Mutating a minibinder against a Nocardiopsis CdiI domain protein

The starting design was an 88-residue minibinder that laid two helices against a largely helical, acidic target, a CdiI immunity protein domain-containing protein from Nocardiopsis. All structures and effects on binding described here were inferred by computation, and none was observed experimentally.

The target, possibly one domain of a longer protein, had this sequence: MEHPTMEELSDIEEAFGIYLHQDWTIDGNTLEEVFHENDGFEGFRIGVKKGARLLIDSELTELELEKLIAGSWGVGYEPEVEGFENWRSALREIVRLCEAYDQEA

The binder began as: PSPRIRELEAEADFYRLKWRGYFQVLKVYARAAREAKREFRRNGSEELRRRIAELSDLAARSFAIVLTFYRAEKAVLRRLERVEAEEA

Modelled complex:
Amino acid sequence: MEHPTMEELSDIEEAFGIYLHQDWTIDGNTLEEVFHENDGFEGFRIGVKKGARLLIDSELTELELEKLIAGSWGVGYEPEVEGFENWRSALREIVRLCEAYDQEA
Amino acid sequence: PSPRIRELEAEADFYRLKWRGYFQVLKVYARAAREAKREFRRNGSEELRRRIAELSDLAARSFAIVLTFYRAEKAVLRRLERVEAEEA
């Protein structure tokens, strides 16, 4: 998988910057709480799912993912602190949450 | 830091406070909509259906404002990064 473009990742970047900002725990204690309890995630859901899948399938290393998400995007969420092995594990959970929300509609 | 940098930092802070504030408004409407949806499942009524629609619309409008100011903050931060590099 090639590197995803900035345009392909714009929705997930914006969603992560808004919902997983540097102080994200004031909005919830888990990915599910933050995304489920904060409406507006529905407007990002398709783009977040697409972006997450692109990152999971990409050739980016976990270090490159960390530099992109925590560095360039300024995301405050830390997968390993929150019980995930790495970013791909957290991204897979995010895809699962997006799919679960699609079923609830 | 230079006056240019201070001005850009203040502008970014203004936009950040704006979208963070509207995010709290969004949370209020979203919570109310979720509560109304739960009540509708127990005791569906036309009044609850209209209330859900109104709250969902208010949440969507609040989110649009959040996104507008979030994007404004990010644009200022990109300008700030360029100015910092120029003055380094």

From the binder's first helix, Trp19 lay against the target's Ile18 and His21, and Phe23 against its Ile18, Tyr19 and Asp27. The binder's Arg20 touched target His21 and paired with target Asp23, its Lys27 formed a salt bridge with target Asp27, and its Arg34 met target Glu37.

From the second helix, Phe63 rested on the target's Tyr19, Gly40 and Phe44, Val66 on its Ile18, and Tyr70 on its Glu14, Gly17 and Ile18. The binder's Arg71 paired with target Glu14. Each trial mutated the best binder so far, the incumbent, and was judged against it.

The first trial, Arg71Leu, decreased predicted affinity. The arginine had formed a salt bridge with the target's Glu14, and with leucine the binder could not be placed confidently. Leaving that carboxylate without its positive partner was the likely cost.

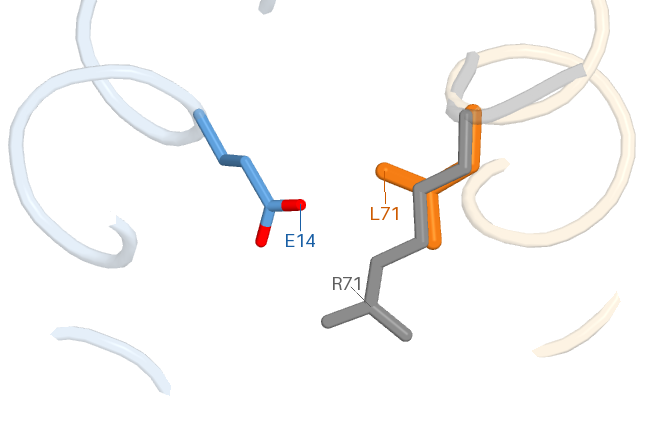
Arg71Leu is laid onto the earlier pose near target Glu14, with the old side chain gray, the new one orange and target residues blue. In every panel, a dashed line is a polar contact in that particular model; a bond that most other predictions lack is treated as absent in the text.

With Lys27Arg in the second trial, the modelled interface improved greatly. Lysine had paired only with the target's Asp27, whereas arginine kept that bridge, packed against the same residue and added a bridge to target Glu37. Its longer reach and broad guanidinium group probably suited this cluster of acids. Although the binder's Arg34 lost its packing on target Glu37, and its Phe63 on target Gly40, this variant became the incumbent.

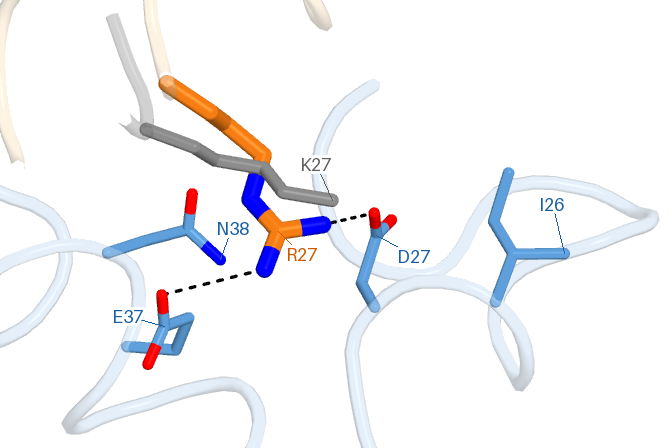
Lys27Arg is shown with the target's Ile26, Asp27, Glu37 and Asn38.

Predicted affinity fell in the third trial, Arg31Asn. One turn further along the first helix, the incumbent's Arg31 also formed a salt bridge with target Glu37. The short, neutral asparagine only grazed that glutamate, and the binder's Arg34 lost its own bridge to it.

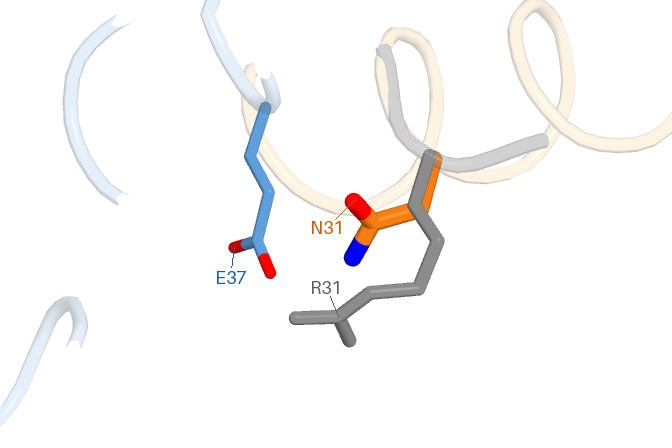
Arg31Asn is shown by target Glu37, with the old binder laid onto the new pose.

The fourth trial put Arg31Tyr at the same position, and the modelled interface deteriorated. Tyrosine, too, scarcely reached target Glu37. Gains elsewhere, including a bridge from binder Arg20 to target Asp27, did not compensate. Since a small and a large neutral side chain both fell short, charge seemed to matter here, and Arg31 stayed.

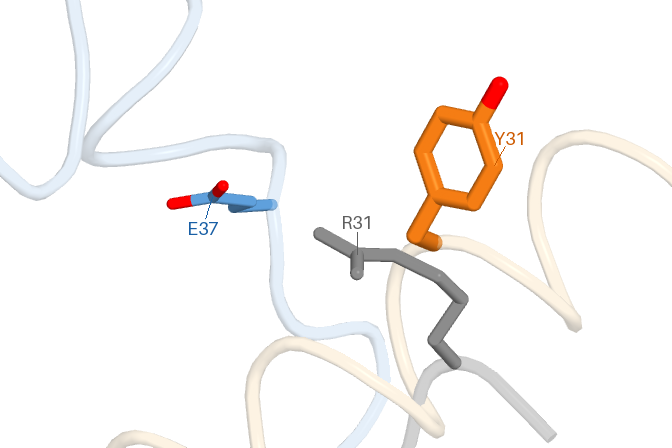
Arg31Tyr is shown beside the target's Glu37.

In the fifth trial, Leu67Asn sharply decreased predicted affinity. This leucine on the second helix had only brushed the target's Glu14, Ile18 and Phe44, yet the variant had no reliable placement. A polar amide may have been ill suited to so hydrophobic a neighborhood.

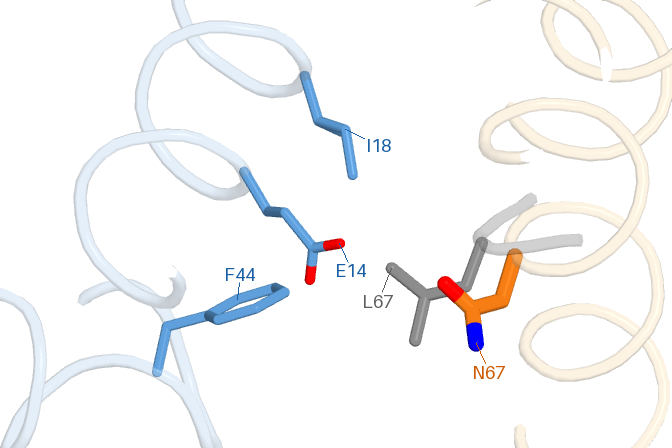
Leu67Asn is laid onto the earlier pose, with target Glu14, Ile18 and Phe44.

Phe23Leu, the sixth trial, brought a decrease in predicted affinity. Leucine packed on the target's Ile18 and Tyr19 as phenylalanine had, though perhaps it covered them less fully. Nearby, binder Arg27 traded its salt bridge with target Glu37 for a hydrogen bond to target Asn38, which may also have contributed.

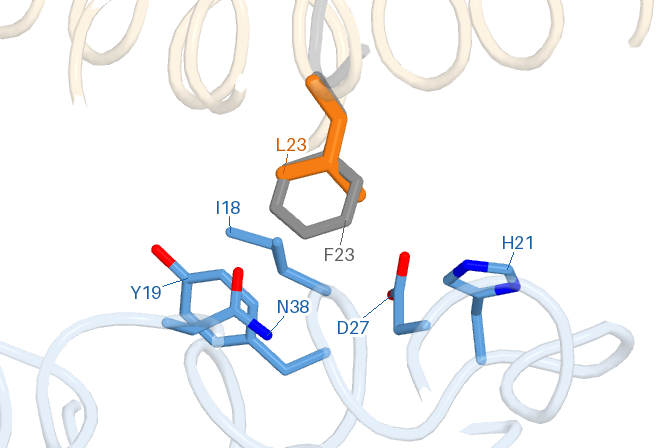
Phe23Leu is shown among the target's Ile18, Tyr19, His21, Asp27 and Asn38.

The modelled interface deteriorated badly with Leu67Phe in the seventh trial. Enlarging the side chain that lightly touched target Glu14, Ile18 and Phe44 left the binding mode uncertain. Together with the asparagine result, this suggested a space that needed a nonpolar residue but had little room for a ring.

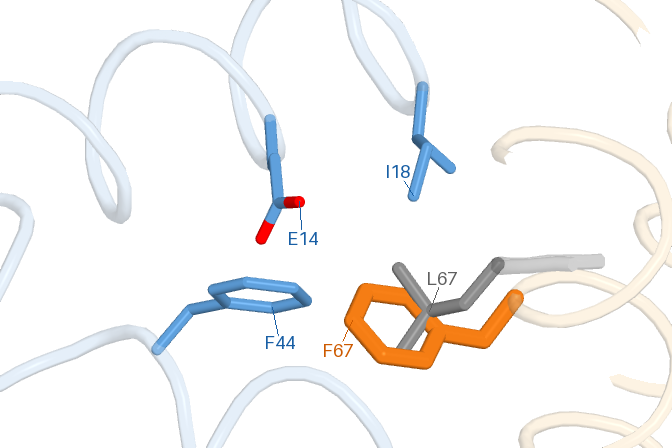
Leu67Phe is shown with the target's Glu14, Ile18 and Phe44.

The eighth trial was Tyr70Val, and predicted affinity dropped steeply. Tyrosine had lain across the target's Glu14, Gly17 and Ile18, where the glycine leaves room for a flat ring against the helix. Valine was probably too short to cover that surface, and no dependable pose emerged.

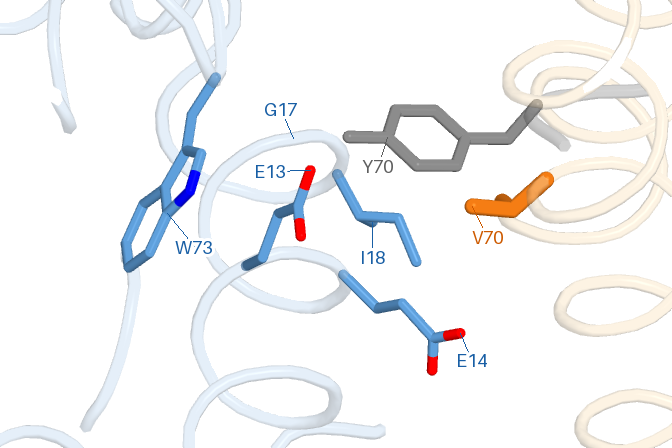
Tyr70Val is shown with target Glu13, Glu14, Gly17, Ile18 and Trp73.

A large decrease in predicted affinity followed Arg20Asp in the ninth trial. Arginine had packed on the target's His21, while aspartate held no lasting contact. The binder shifted, bringing its Leu67 against target Glu14 and breaking the bridge from its Arg34 to target Glu37. Repulsion from the acidic surface, including target Asp23, was a plausible cause.

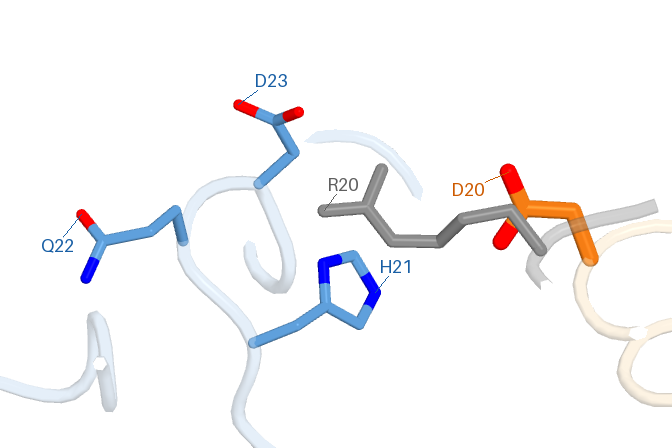
Arg20Asp is shown near the target's His21, Gln22 and Asp23.

In the tenth trial, Arg27Tyr made the modelled interface deteriorate severely. Arginine had bridged the target's Asp27 and Glu37, and an uncharged ring could form neither salt bridge. The variant could not be positioned with confidence, consistent with a need for positive charge here.

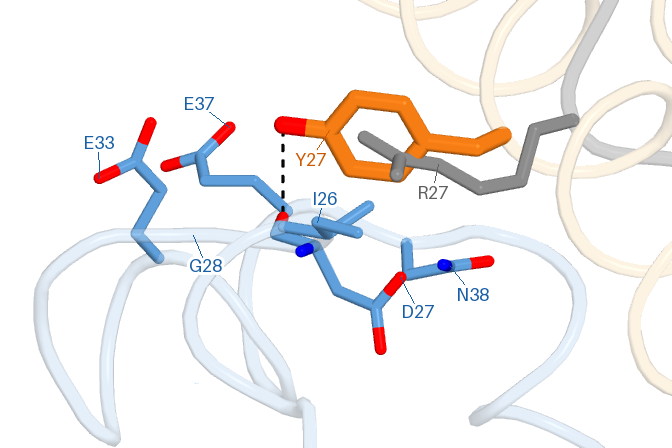
Arg27Tyr is shown with target Ile26, Asp27, Gly28, Glu33, Glu37 and Asn38.

Arg20Gln decreased predicted affinity in the eleventh trial. Glutamine lost the packing on target His21 and found no stable substitute, although binder Lys37 gained a bridge to target Asp39. The penalty was smaller than with aspartate, suggesting that removing the arginine cost something and reversing its charge cost more.

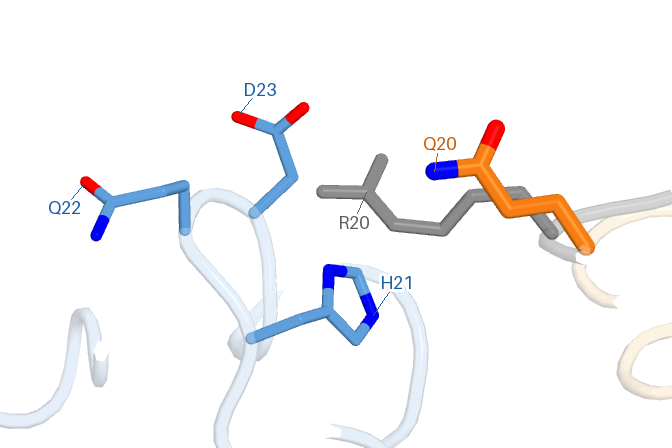
Arg20Gln is shown near target His21, Gln22 and Asp23.

The twelfth trial, Arg34Gln, greatly increased predicted affinity. Arginine had formed salt bridges with the target's Glu37 and Asp39. Glutamine instead hydrogen-bonded to both the backbone and the side chain of target His36, and packed against that histidine and Glu37.

The change spread along the helix. The binder's Phe23 and Ala30 now packed on target Asn38, and its Arg20 bridged to target Asp27. Meanwhile its Arg27 and Arg31 lost their bridges to target Glu37, and Arg27 its packing on target Asp27. The shorter amide may have let the helix settle more closely, outweighing the lost ion pairs. This variant, which retained Arg27, became the incumbent.

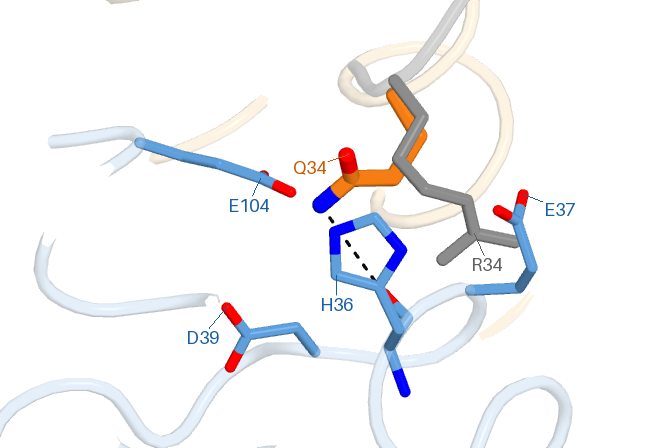
Arg34Gln is shown with target His36, Glu37, Asp39 and Glu104, the old binder laid onto the new pose.

The thirteenth trial repeated Tyr70Val on the new incumbent, and the modelled interface deteriorated sharply. Without the ring over target Glu14, Gly17 and Ile18, the placement was again unreliable. The gain on the first helix evidently could not cover this loss on the second.

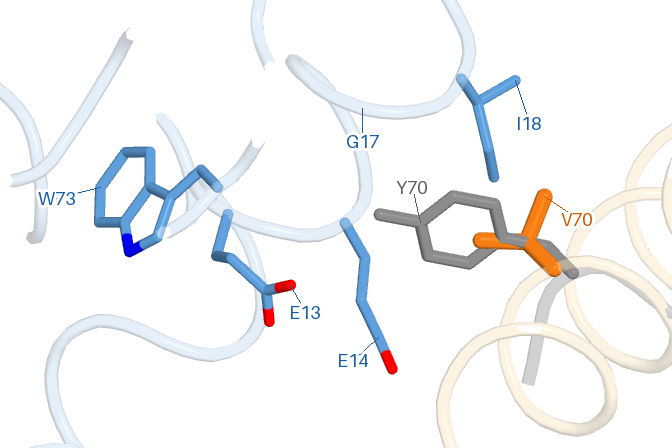
Tyr70Val is laid onto the earlier pose, with target Glu13, Glu14, Gly17, Ile18 and Trp73.

With Tyr70Phe in the fourteenth trial, predicted affinity decreased substantially. Phenylalanine packed on the same target residues, Glu14, Gly17 and Ile18, so the contacts did not explain the drop. The comparison pointed to the hydroxyl without revealing its role.

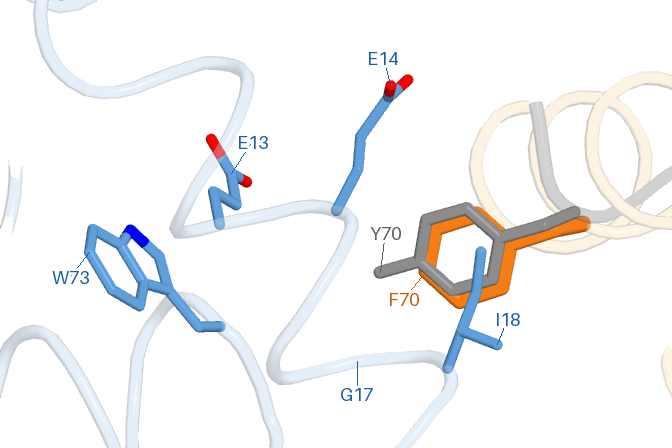
Tyr70Phe is shown with the target's Glu13, Glu14, Gly17, Ile18 and Trp73.

Arg71Lys, in the fifteenth trial, caused the modelled interface to deteriorate markedly. Arginine had both packed and paired with target Glu14, which lysine hardly touched. Despite some gains elsewhere, binder Arg20 lost its bonds to target His21 and Asp27, and binder Phe23 left target Asn38. Positive charge alone apparently did not suffice, and since leucine had also fared worse, arginine's reach and shape probably mattered.

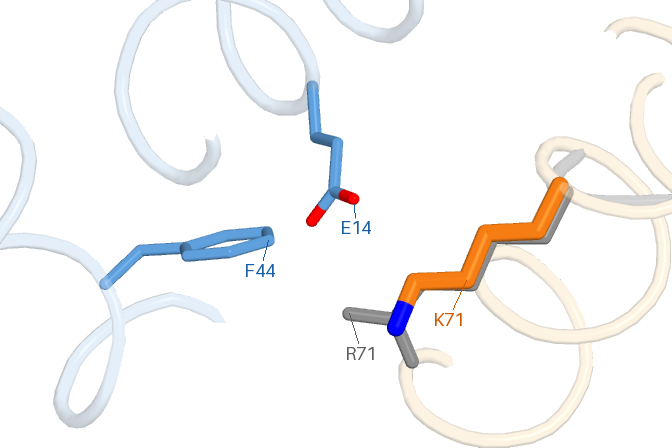
Arg71Lys is shown with target Glu14 and Phe44.

Predicted affinity fell a long way with Leu26Ser in the sixteenth trial. Leucine had lightly touched the target's Tyr19, Asn38, Asp39 and Gly40, while serine kept no persistent contact. Binder Lys37 gained a bridge to target Asp39, but the same Arg20 and Phe23 contacts disappeared as in the preceding trial. The leucine may have filled space that steadied the first helix.

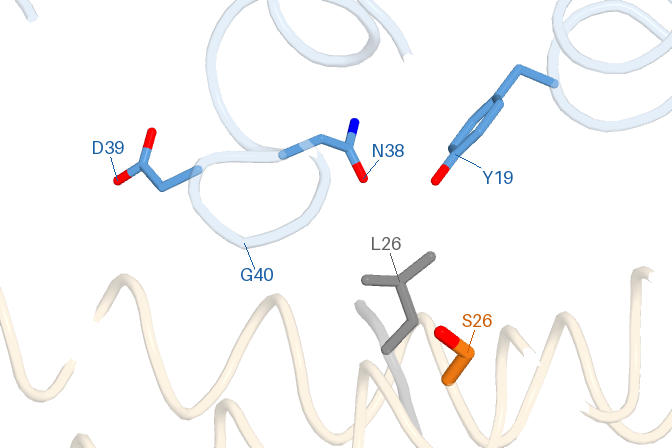
Leu26Ser is shown with the target's Tyr19, Asn38, Asp39 and Gly40.

The best design overall was therefore that of the twelfth trial, carrying Lys27Arg and Arg34Gln. Its interface was modelled with confidence, and its predicted affinity was far above that of the start.

Its sequence was: PSPRIRELEAEADFYRLKWRGYFQVLRVYARAAQEAKREFRRNGSEELRRRIAELSDLAARSFAIVLTFYRAEKAVLRRLERVEAEEA

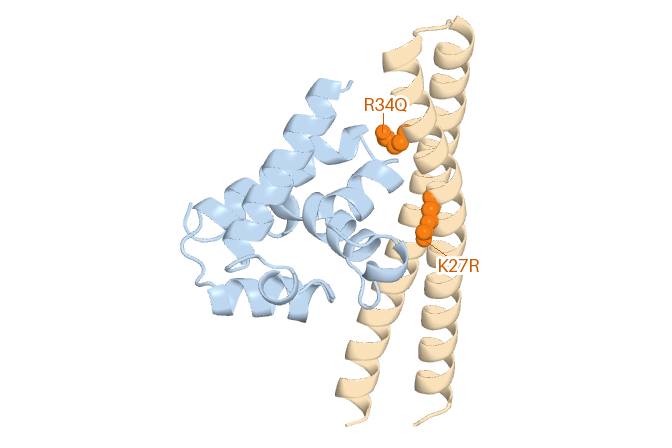
The final complex is shown with the target pale blue, the binder pale orange and the side chains that differ from the start as orange spheres.

For this target, the predictions favored hydrophobic cover over its Ile18, Tyr19 and Phe44, supplied by the binder's Trp19, Phe23, Phe63 and Val66, of which only Phe23 was tested. They favored tyrosine specifically at binder position 70, over target Gly17, and leucine at positions 26 and 67. Around that core they preferred binder arginines at 20 and 27 for target Asp27, at 71 for target Glu14, and at 31, which in the final model paired with target Glu33. At binder position 34 they preferred a neutral amide that hydrogen-bonded to target His36.

The changes to avoid, by these predictions, were an acid at binder position 20, neutral replacements for those four arginines, lysine at 71, smaller side chains at 23 or 70, polar ones at 26 or 67, and a ring at 67.